# Designing a nanobody against HisA1

How can a binder grip a surface of loops and helices that mixes charged side chains, exposed backbone and hydrophobic groups? Polar atoms that give up water need new partners, while nonpolar ones need a close fit. Such a site lies on Ruegeria sp. HisA1, an isomerase of histidine biosynthesis.

Target sequence: MMIYPTMELLDGRCVTLDKGNLDAPMIWHVDPVETAKGFAEAGAEWMHLTDFNALQGDSSNQDLVEELIRTAGLPIQLGGGIRSREQAEFWIEKGVGRVVIGTMAAYDPAAVAELAKYYPDQVVLAVDVWQGQVMTEGWRKSGAWTPEAFVKAFGNAPFAGILVTDIDSDMSDLDAQLGLISGLAEQAHSPVIASGVVRSKDDISRLKYLPNISGALVGRALFNKTITLEEAMETAQPNPEPVAEFL

Starting nanobody: EVQLVESGGGLVQPGGSLTLSCAASGFTVSSNYLAWYRQAPGKKRELVAGITSSGSTVYMDSVKGRFTISRDNAKNSVYLQMNSLRAEDTAVYYCATYSQDWKGTFDYWGQGTLVTVSS

Predicted starting complex, target first:
Amino acid sequence: MMIYPTMELLDGRCVTLDKGNLDAPMIWHVDPVETAKGFAEAGAEWMHLTDFNALQGDSSNQDLVEELIRTAGLPIQLGGGIRSREQAEFWIEKGVGRVVIGTMAAYDPAAVAELAKYYPDQVVLAVDVWQGQVMTEGWRKSGAWTPEAFVKAFGNAPFAGILVTDIDSDMSDLDAQLGLISGLAEQAHSPVIASGVVRSKDDISRLKYLPNISGALVGRALFNKTITLEEAMETAQPNPEPVAEFL
Amino acid sequence: EVQLVESGGGLVQPGGSLTLSCAASGFTVSSNYLAWYRQAPGKKRELVAGITSSGSTVYMDSVKGRFTISRDNAKNSVYLQMNSLRAEDTAVYYCATYSQDWKGTFDYWGQGTLVTVSS
């Protein structure tokens, strides 16, 4: 299972949102560029980047995101404010590894399915869930979709991944979050990436045993130092085959 | 303790220039994110520019190419060079930083400096 160290930007700062609340972010006192380089130095194969200004139609982070793409030293999957084919192509041409698309996919599934075909391995479908509904427009608007219907609408479209986020990440909801992710993973025709469920090594161990879970985002737990990136990646490794009956 | 003191505001004609200064104490500007925010009457406070500890910068769209954020580590200060000023740049400008400890994130704001752009 792949670990995606995750960075979220608001006003040029690394943040974590509590239940998507842009008005009261937790701000991490780290440098975004040095943090991303640290992900590469630790041996991460990918990072995930969300631009919360771009989700609101605000391009204040654009130069910083372009700098991260150039200098981080690992491929980036980028989400936030990608609402058209032209915007997706802009970031692909800047050298982003994958674009993460949610709102556009909810409003025009056919266009996003076509984009995934044209750019193999470069388009990730975002499924952002709050109280059983797919959220759009930066988690501010409940869409017309249940998560299951939304994933089905894309059929066999060749996404690089399906990124499932349960925005309501209360401790009492963890089993429900894993149930949602597992249920979508059973019907999906692309690999599922879990978001918002990793708080410790134990959560990585639980995800590792779910079928069709290709990866997990790890954000808050890295920044609050509950787990190191090296520990997360080690825990996510497949169990070795049993060969040591002679020990 | 963290303190931020802004200066350099005033009355200026459209097309003019001002330099805002933010003197910091209680922390090192080179080790922290600092930003300028502004608030016009009847409007919400908005980001103008920010600078990271590594020197990366962010700017709101309407000021790109006109404003420059910079810092002087020796003076422990952050600056906002404002060129080609417009009437819509009239606001109170605030210097801000953030700290984090085991209790959470804490915001620190200066008292603000008024910039008036008027013919």

All structures and binding effects here are computed, not observed. Each variant alters the parent sequence, the best binder so far. Numbering is sequential along each chain, without an antibody scheme.

## Variant 1

Problem: Ser54 in CDR2 hydrogen-bonds to target Asp31 through side chain and backbone; framework Lys64 bonds to target Ser59's backbone. Should we expect p.Ser54Gly with p.Lys64Arg to change binding?

Solution: Yes, greatly for the worse, as modelled. No reliable pose emerges, so contacts cannot explain why.

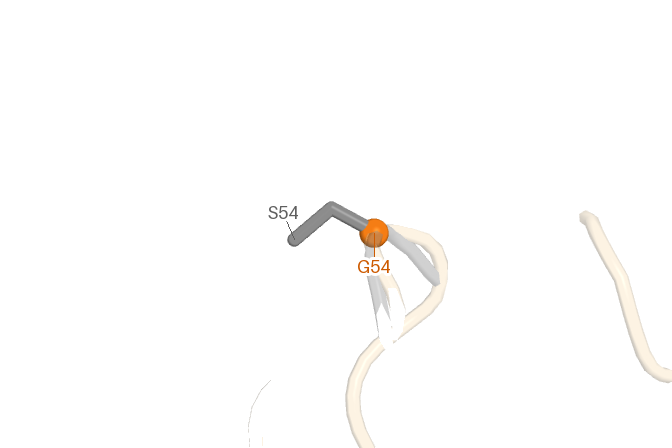
p.Ser54Gly, with the old binder overlaid on the new pose: old side chain gray, new orange, and no target residue (otherwise blue) near enough to draw. These views use one predicted model apiece and draw its polar contacts as dashes; a bond that most other predictions lack is treated as absent in the text.

## Variant 2

Problem: Binder Ser54 bonds to target Asp31, while Trp102 in CDR3 has no steady partner. What is the expected outcome of p.Ser54Gly with p.Trp102Ala?

Solution: Predicted binding is probably diminished. Gly54 keeps the backbone bond, but the pose shifts. Binder Ser53 releases target Asp31 and binder Val58 leaves target Ser60, possibly explaining the decline.

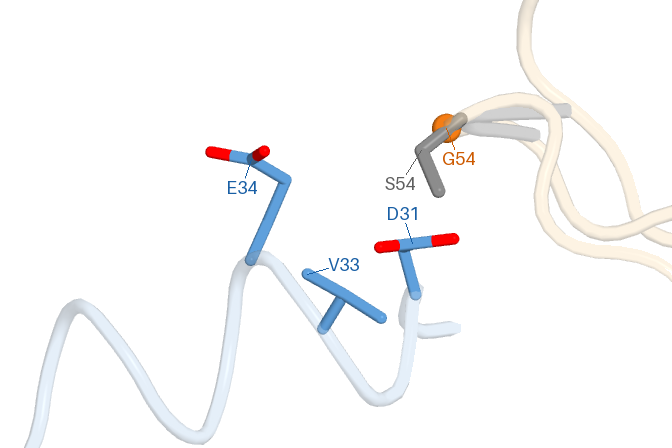
p.Ser54Gly beside target Asp31, Val33 and Glu34.

## Variant 3

Problem: Framework Asp61 hydrogen-bonds to target Ser59, and binder Ser54 to target Asp31. Is p.Ser54Gly with p.Asp61Asn likely to gain or lose affinity?

Solution: Likely neither; predicted affinity holds. Gly54 retains its backbone bond and neutral Asn61 only grazes Ser59, suggesting that Asp61's bond contributes little.

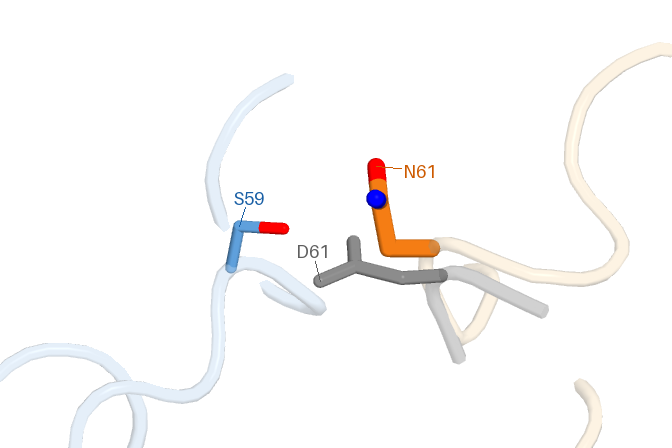
p.Asp61Asn beside target Ser59.

## Variant 4

Problem: p.Ser54Gly removes a hydroxyl bonded to target Asp31, and p.Gly104Lys enlarges a CDR3 residue without lasting contacts. Is the pair predicted to help, hurt or be neutral?

Solution: It hurts badly in the model, leaving no dependable pose or contacts to interpret.

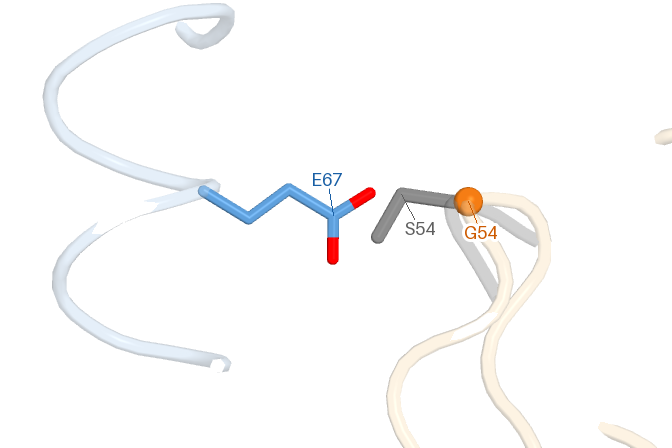
p.Ser54Gly near target Glu67, with the old binder overlaid.

## Variant 5

Problem: In CDR2, Gly50 lacks a steady partner and Ser54 bonds to target Asp31. What affinity change is expected from p.Gly50Ala with p.Ser54Gly?

Solution: None to speak of. Ala50 brushes target Asp11, and binder Asn32 and Tyr33 gain packing against target His29 and Asp11, respectively. This may offset contacts lost by binder Ser53 and Val58.

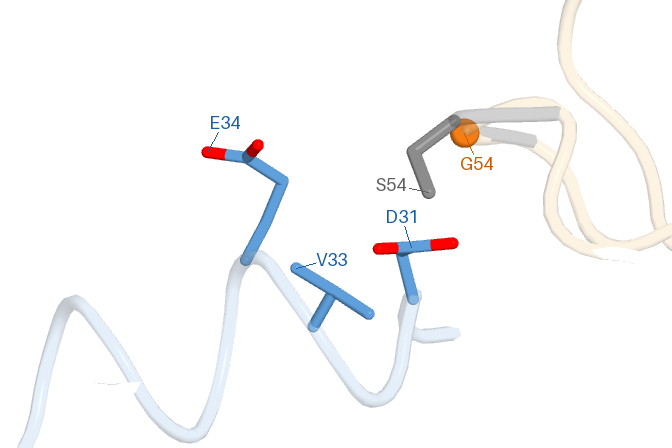
p.Ser54Gly with target Asp31, Val33 and Glu34.

## Variant 6

Problem: Lys103 in CDR3 makes no lasting contact, unlike Ser54 with target Asp31. Would p.Ser54Gly with p.Lys103Glu improve predicted binding?

Solution: Yes, slightly, and this becomes the parent sequence. Gly54 keeps its backbone bond, binder Ser53 loses its bond to Asp31, and Glu103 finds no steady partner. Contacts do not explain the gain, though the reversed charge may suit the nearby target surface.

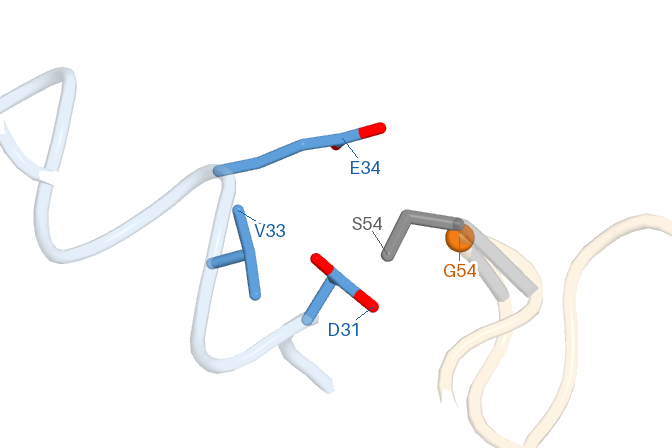
p.Ser54Gly near target Asp31, Val33 and Glu34.

## Variant 7

Problem: Binder Glu103 has no steady partner, and Gly104 skims target Met26. Should we expect p.Glu103Lys with p.Gly104Ser to leave binding intact?

Solution: No, predicted binding becomes far worse. In a different pose, Lys103's backbone bonds to target Lys225, which Ser104 grazes. Restoring positive charge while removing a flexible glycine may disfavor the earlier arrangement.

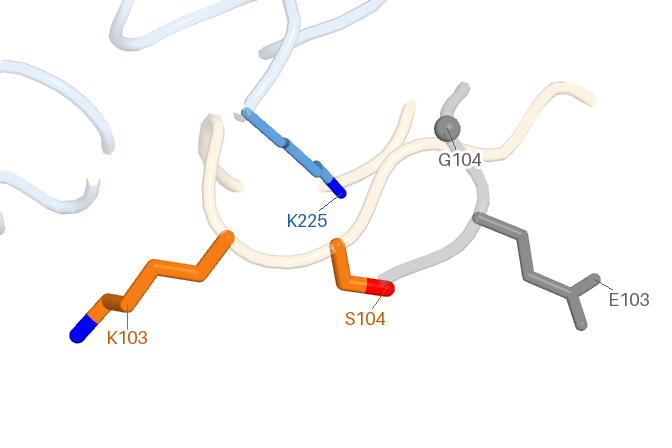
p.Glu103Lys and p.Gly104Ser near target Lys225, with the old binder overlaid.

## Variant 8

Problem: Binder Lys64 bonds to target Ser59's backbone; in CDR3, Ser99 lacks stable contacts and Gly104 skims target Met26. What outcome is expected from p.Lys64Arg, p.Ser99Val and p.Gly104Lys?

Solution: Improved predicted binding, making this the parent sequence. Arg64 keeps the bond and adds a salt bridge to target Asp63, while Val99 and Lys104 gain no contacts. Binder Glu103 now pairs with target Arg220 and rests against target Trp28, and binder Gln100 meets target His29.

The charge pairs plausibly help, but no replacement is isolated. Arg64 and Lys104 each appear in an earlier setback, so context evidently matters.

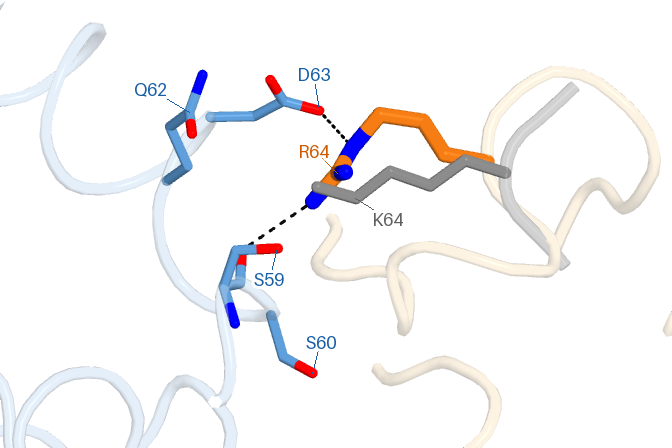
p.Lys64Arg with target Ser59, Ser60, Gln62 and Asp63.

## Variant 9

Problem: In CDR2, Ser53 grazes target Asp31 and Val58 nestles against target Gly12, Ser60 and Leu64. Tyr98 in CDR3 lies against target Arg13 and Ile27 and bonds to target Trp28's backbone. Are p.Ser53Lys, p.Val58Tyr and p.Tyr98Leu together likely to gain or lose affinity?

Solution: A large loss is predicted, without a credible pose. Tyrosine may crowd valine's niche, and leucine lacks Tyr98's ring and hydroxyl, but the effects cannot be separated.

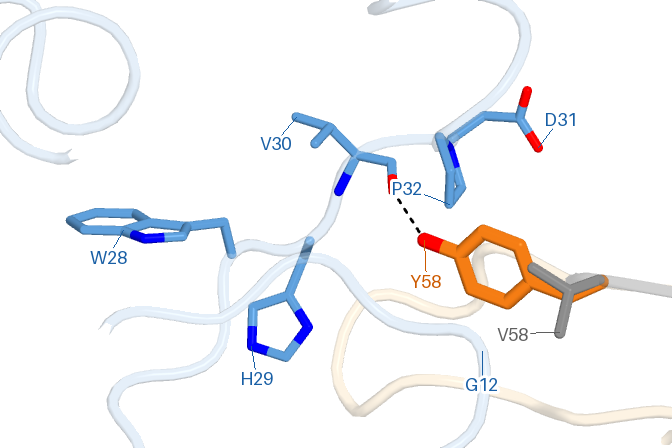
p.Val58Tyr near target Gly12 and Trp28 through Pro32, with the old binder overlaid.

## Variant 10

Problem: Tyr33 in CDR1 covers target Asp11, Gly12 and Arg13. Binder Gly54 bonds to target Asp31, and binder Glu103 engages target Trp28, Arg220 and Asn224. Should p.Tyr33Thr, p.Gly54Leu and p.Glu103Asp help, hurt or be neutral?

Solution: They hurt predicted binding severely, and the pose is uncertain. Threonine and aspartate may be too short to reach their partners, while leucine may strain the CDR2 turn.

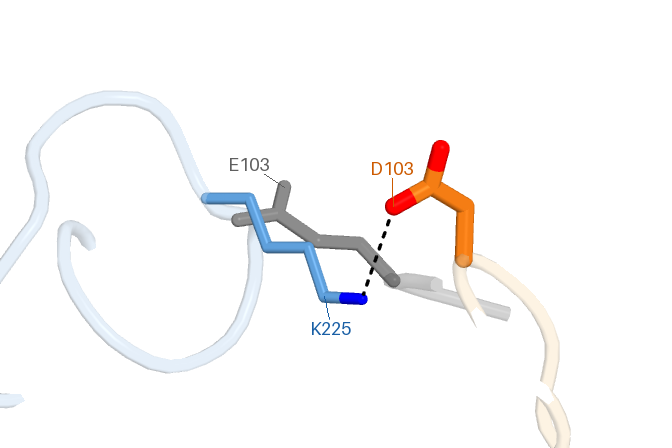
p.Glu103Asp near target Lys225, with the old binder overlaid.

## Variant 11

Problem: Binder Arg64 and Glu103 pair with target Asp63 and Arg220, respectively; binder Lys104 brushes target Met26. What affinity change is expected from p.Arg64Lys, p.Glu103Lys and p.Lys104Gly?

Solution: A large predicted decrease, with no trustworthy pose. Repulsion between Lys103 and target Arg220 is one possible cause, consistent with variant 7.

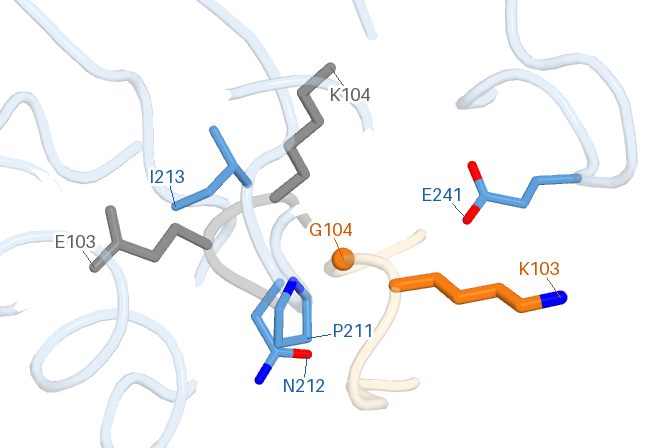
p.Glu103Lys and p.Lys104Gly near target Pro211, Asn212, Ile213 and Glu241, with the old binder overlaid.

## Variant 12

Problem: Binder Ser53 grazes target Asp31. In CDR3, Val99 and Asp101 lack steady partners, and Trp102 skims target Met26 and Trp28. Would p.Ser53His, p.Val99Thr, p.Asp101Glu and p.Trp102Gly improve predicted binding?

Solution: Yes, and all four enter the parent sequence. His53 lies along target His29, Val30 and Asp31 and hydrogen-bonds to Val30's backbone. The other replacements gain no contacts, so histidine's larger, polar ring is a plausible but unproven explanation.

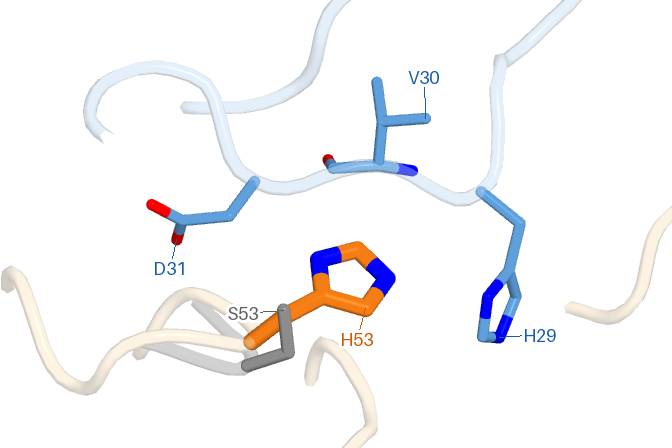
p.Ser53His beside target His29, Val30 and Asp31.

## Variant 13

Problem: Asn32 in CDR1 brushes target His29, binder His53 spans target His29 through Asp31, and Ala96 in CDR3 has no steady contact. Should we expect p.Asn32Gln, p.His53Gln and p.Ala96Val to change binding?

Solution: Yes, the prediction is far worse. Without a reliable pose, contacts offer no explanation.

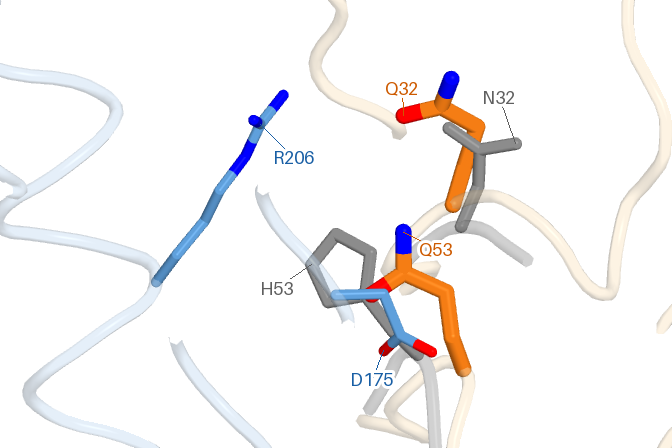
p.His53Gln and p.Asn32Gln near target Asp175 and Arg206, with the old binder overlaid.

## Variant 14

Problem: Ser31 in CDR1 grazes target His29; binder His53 and Ala96 start as above. What outcome is expected from p.Ser31Asp, p.His53Gln and p.Ala96Val?

Solution: Predicted binding is about unchanged. Gln53 preserves the bond to target Val30, apparently standing in for histidine, and the backbone of binder Asp31 bonds to target His29. Binder Tyr37 and Tyr98 gain bonds to target Arg13, perhaps balancing Tyr98's lost contacts with target Trp28 and His29.

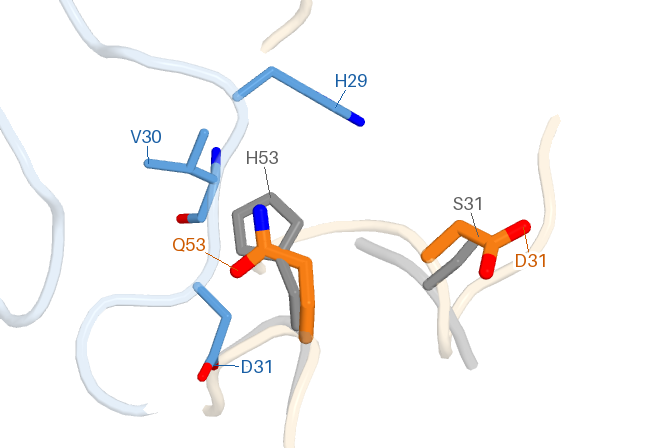
p.His53Gln and p.Ser31Asp beside target His29, Val30 and Asp31.

## Variant 15

Problem: Binder His53 bonds to target Val30, while binder Ala96 and Thr99 lack lasting contacts. Are p.His53Gln, p.Ala96Val and p.Thr99Lys likely to gain or lose affinity?

Solution: Likely neither; modelled affinity holds. Gln53 keeps the bond, and Val96 and Lys99 remain unengaged. With Gln53 and Val96 tolerated twice, suspicion for variant 13 falls on p.Asn32Gln, alone or in combination.

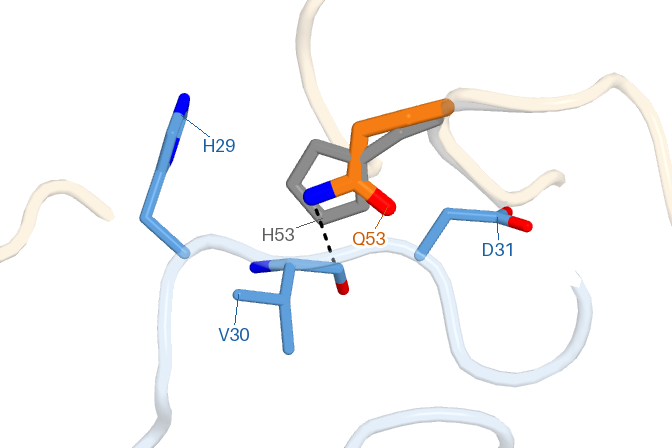
p.His53Gln beside target His29, Val30 and Asp31.

## What this target wants

Variant 12 is the best overall, predicted to bind far better than the start. It carries p.Ser53His, p.Ser54Gly, p.Lys64Arg, p.Ser99Thr, p.Asp101Glu, p.Trp102Gly, p.Lys103Glu and p.Gly104Lys.

Final sequence: EVQLVESGGGLVQPGGSLTLSCAASGFTVSSNYLAWYRQAPGKKRELVAGITHGGSTVYMDSVRGRFTISRDNAKNSVYLQMNSLRAEDTAVYYCATYTQEGEKTFDYWGQGTLVTVSS

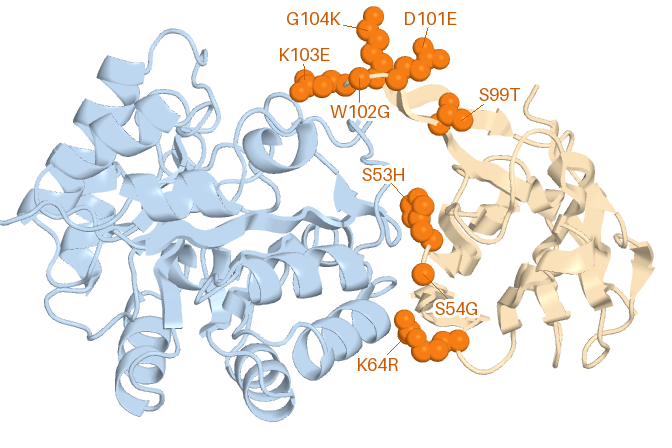
The final complex, with the target pale blue, the binder pale orange and changed side chains as orange spheres.

The predictions favor keeping aromatic, hydrogen-bonding binder residues: Tyr33 over target Asp11 through Arg13, and Tyr98 against target Arg13 and Ile27 through His29. Binder Tyr37 and Leu47 also meet target Asp11, while binder Gln100 and Thr105 bond to exposed target backbone.

In CDR2, they favor histidine or glutamine at 53 to reach target Val30, small Thr52 and Gly54 beside target Asp31, Ser56 bonded to target Glu67, and compact Val58 against target Leu64. Complementary charges complete the interface: binder Arg64 with target Asp63, and binder Glu103 with target Arg220.

The predictions disfavor combinations that shrink Tyr33 or Tyr98, enlarge binder positions 32, 54 or 58, or shorten Glu103 or reverse its charge. Each warning comes from replacements made together, so individual blame remains uncertain.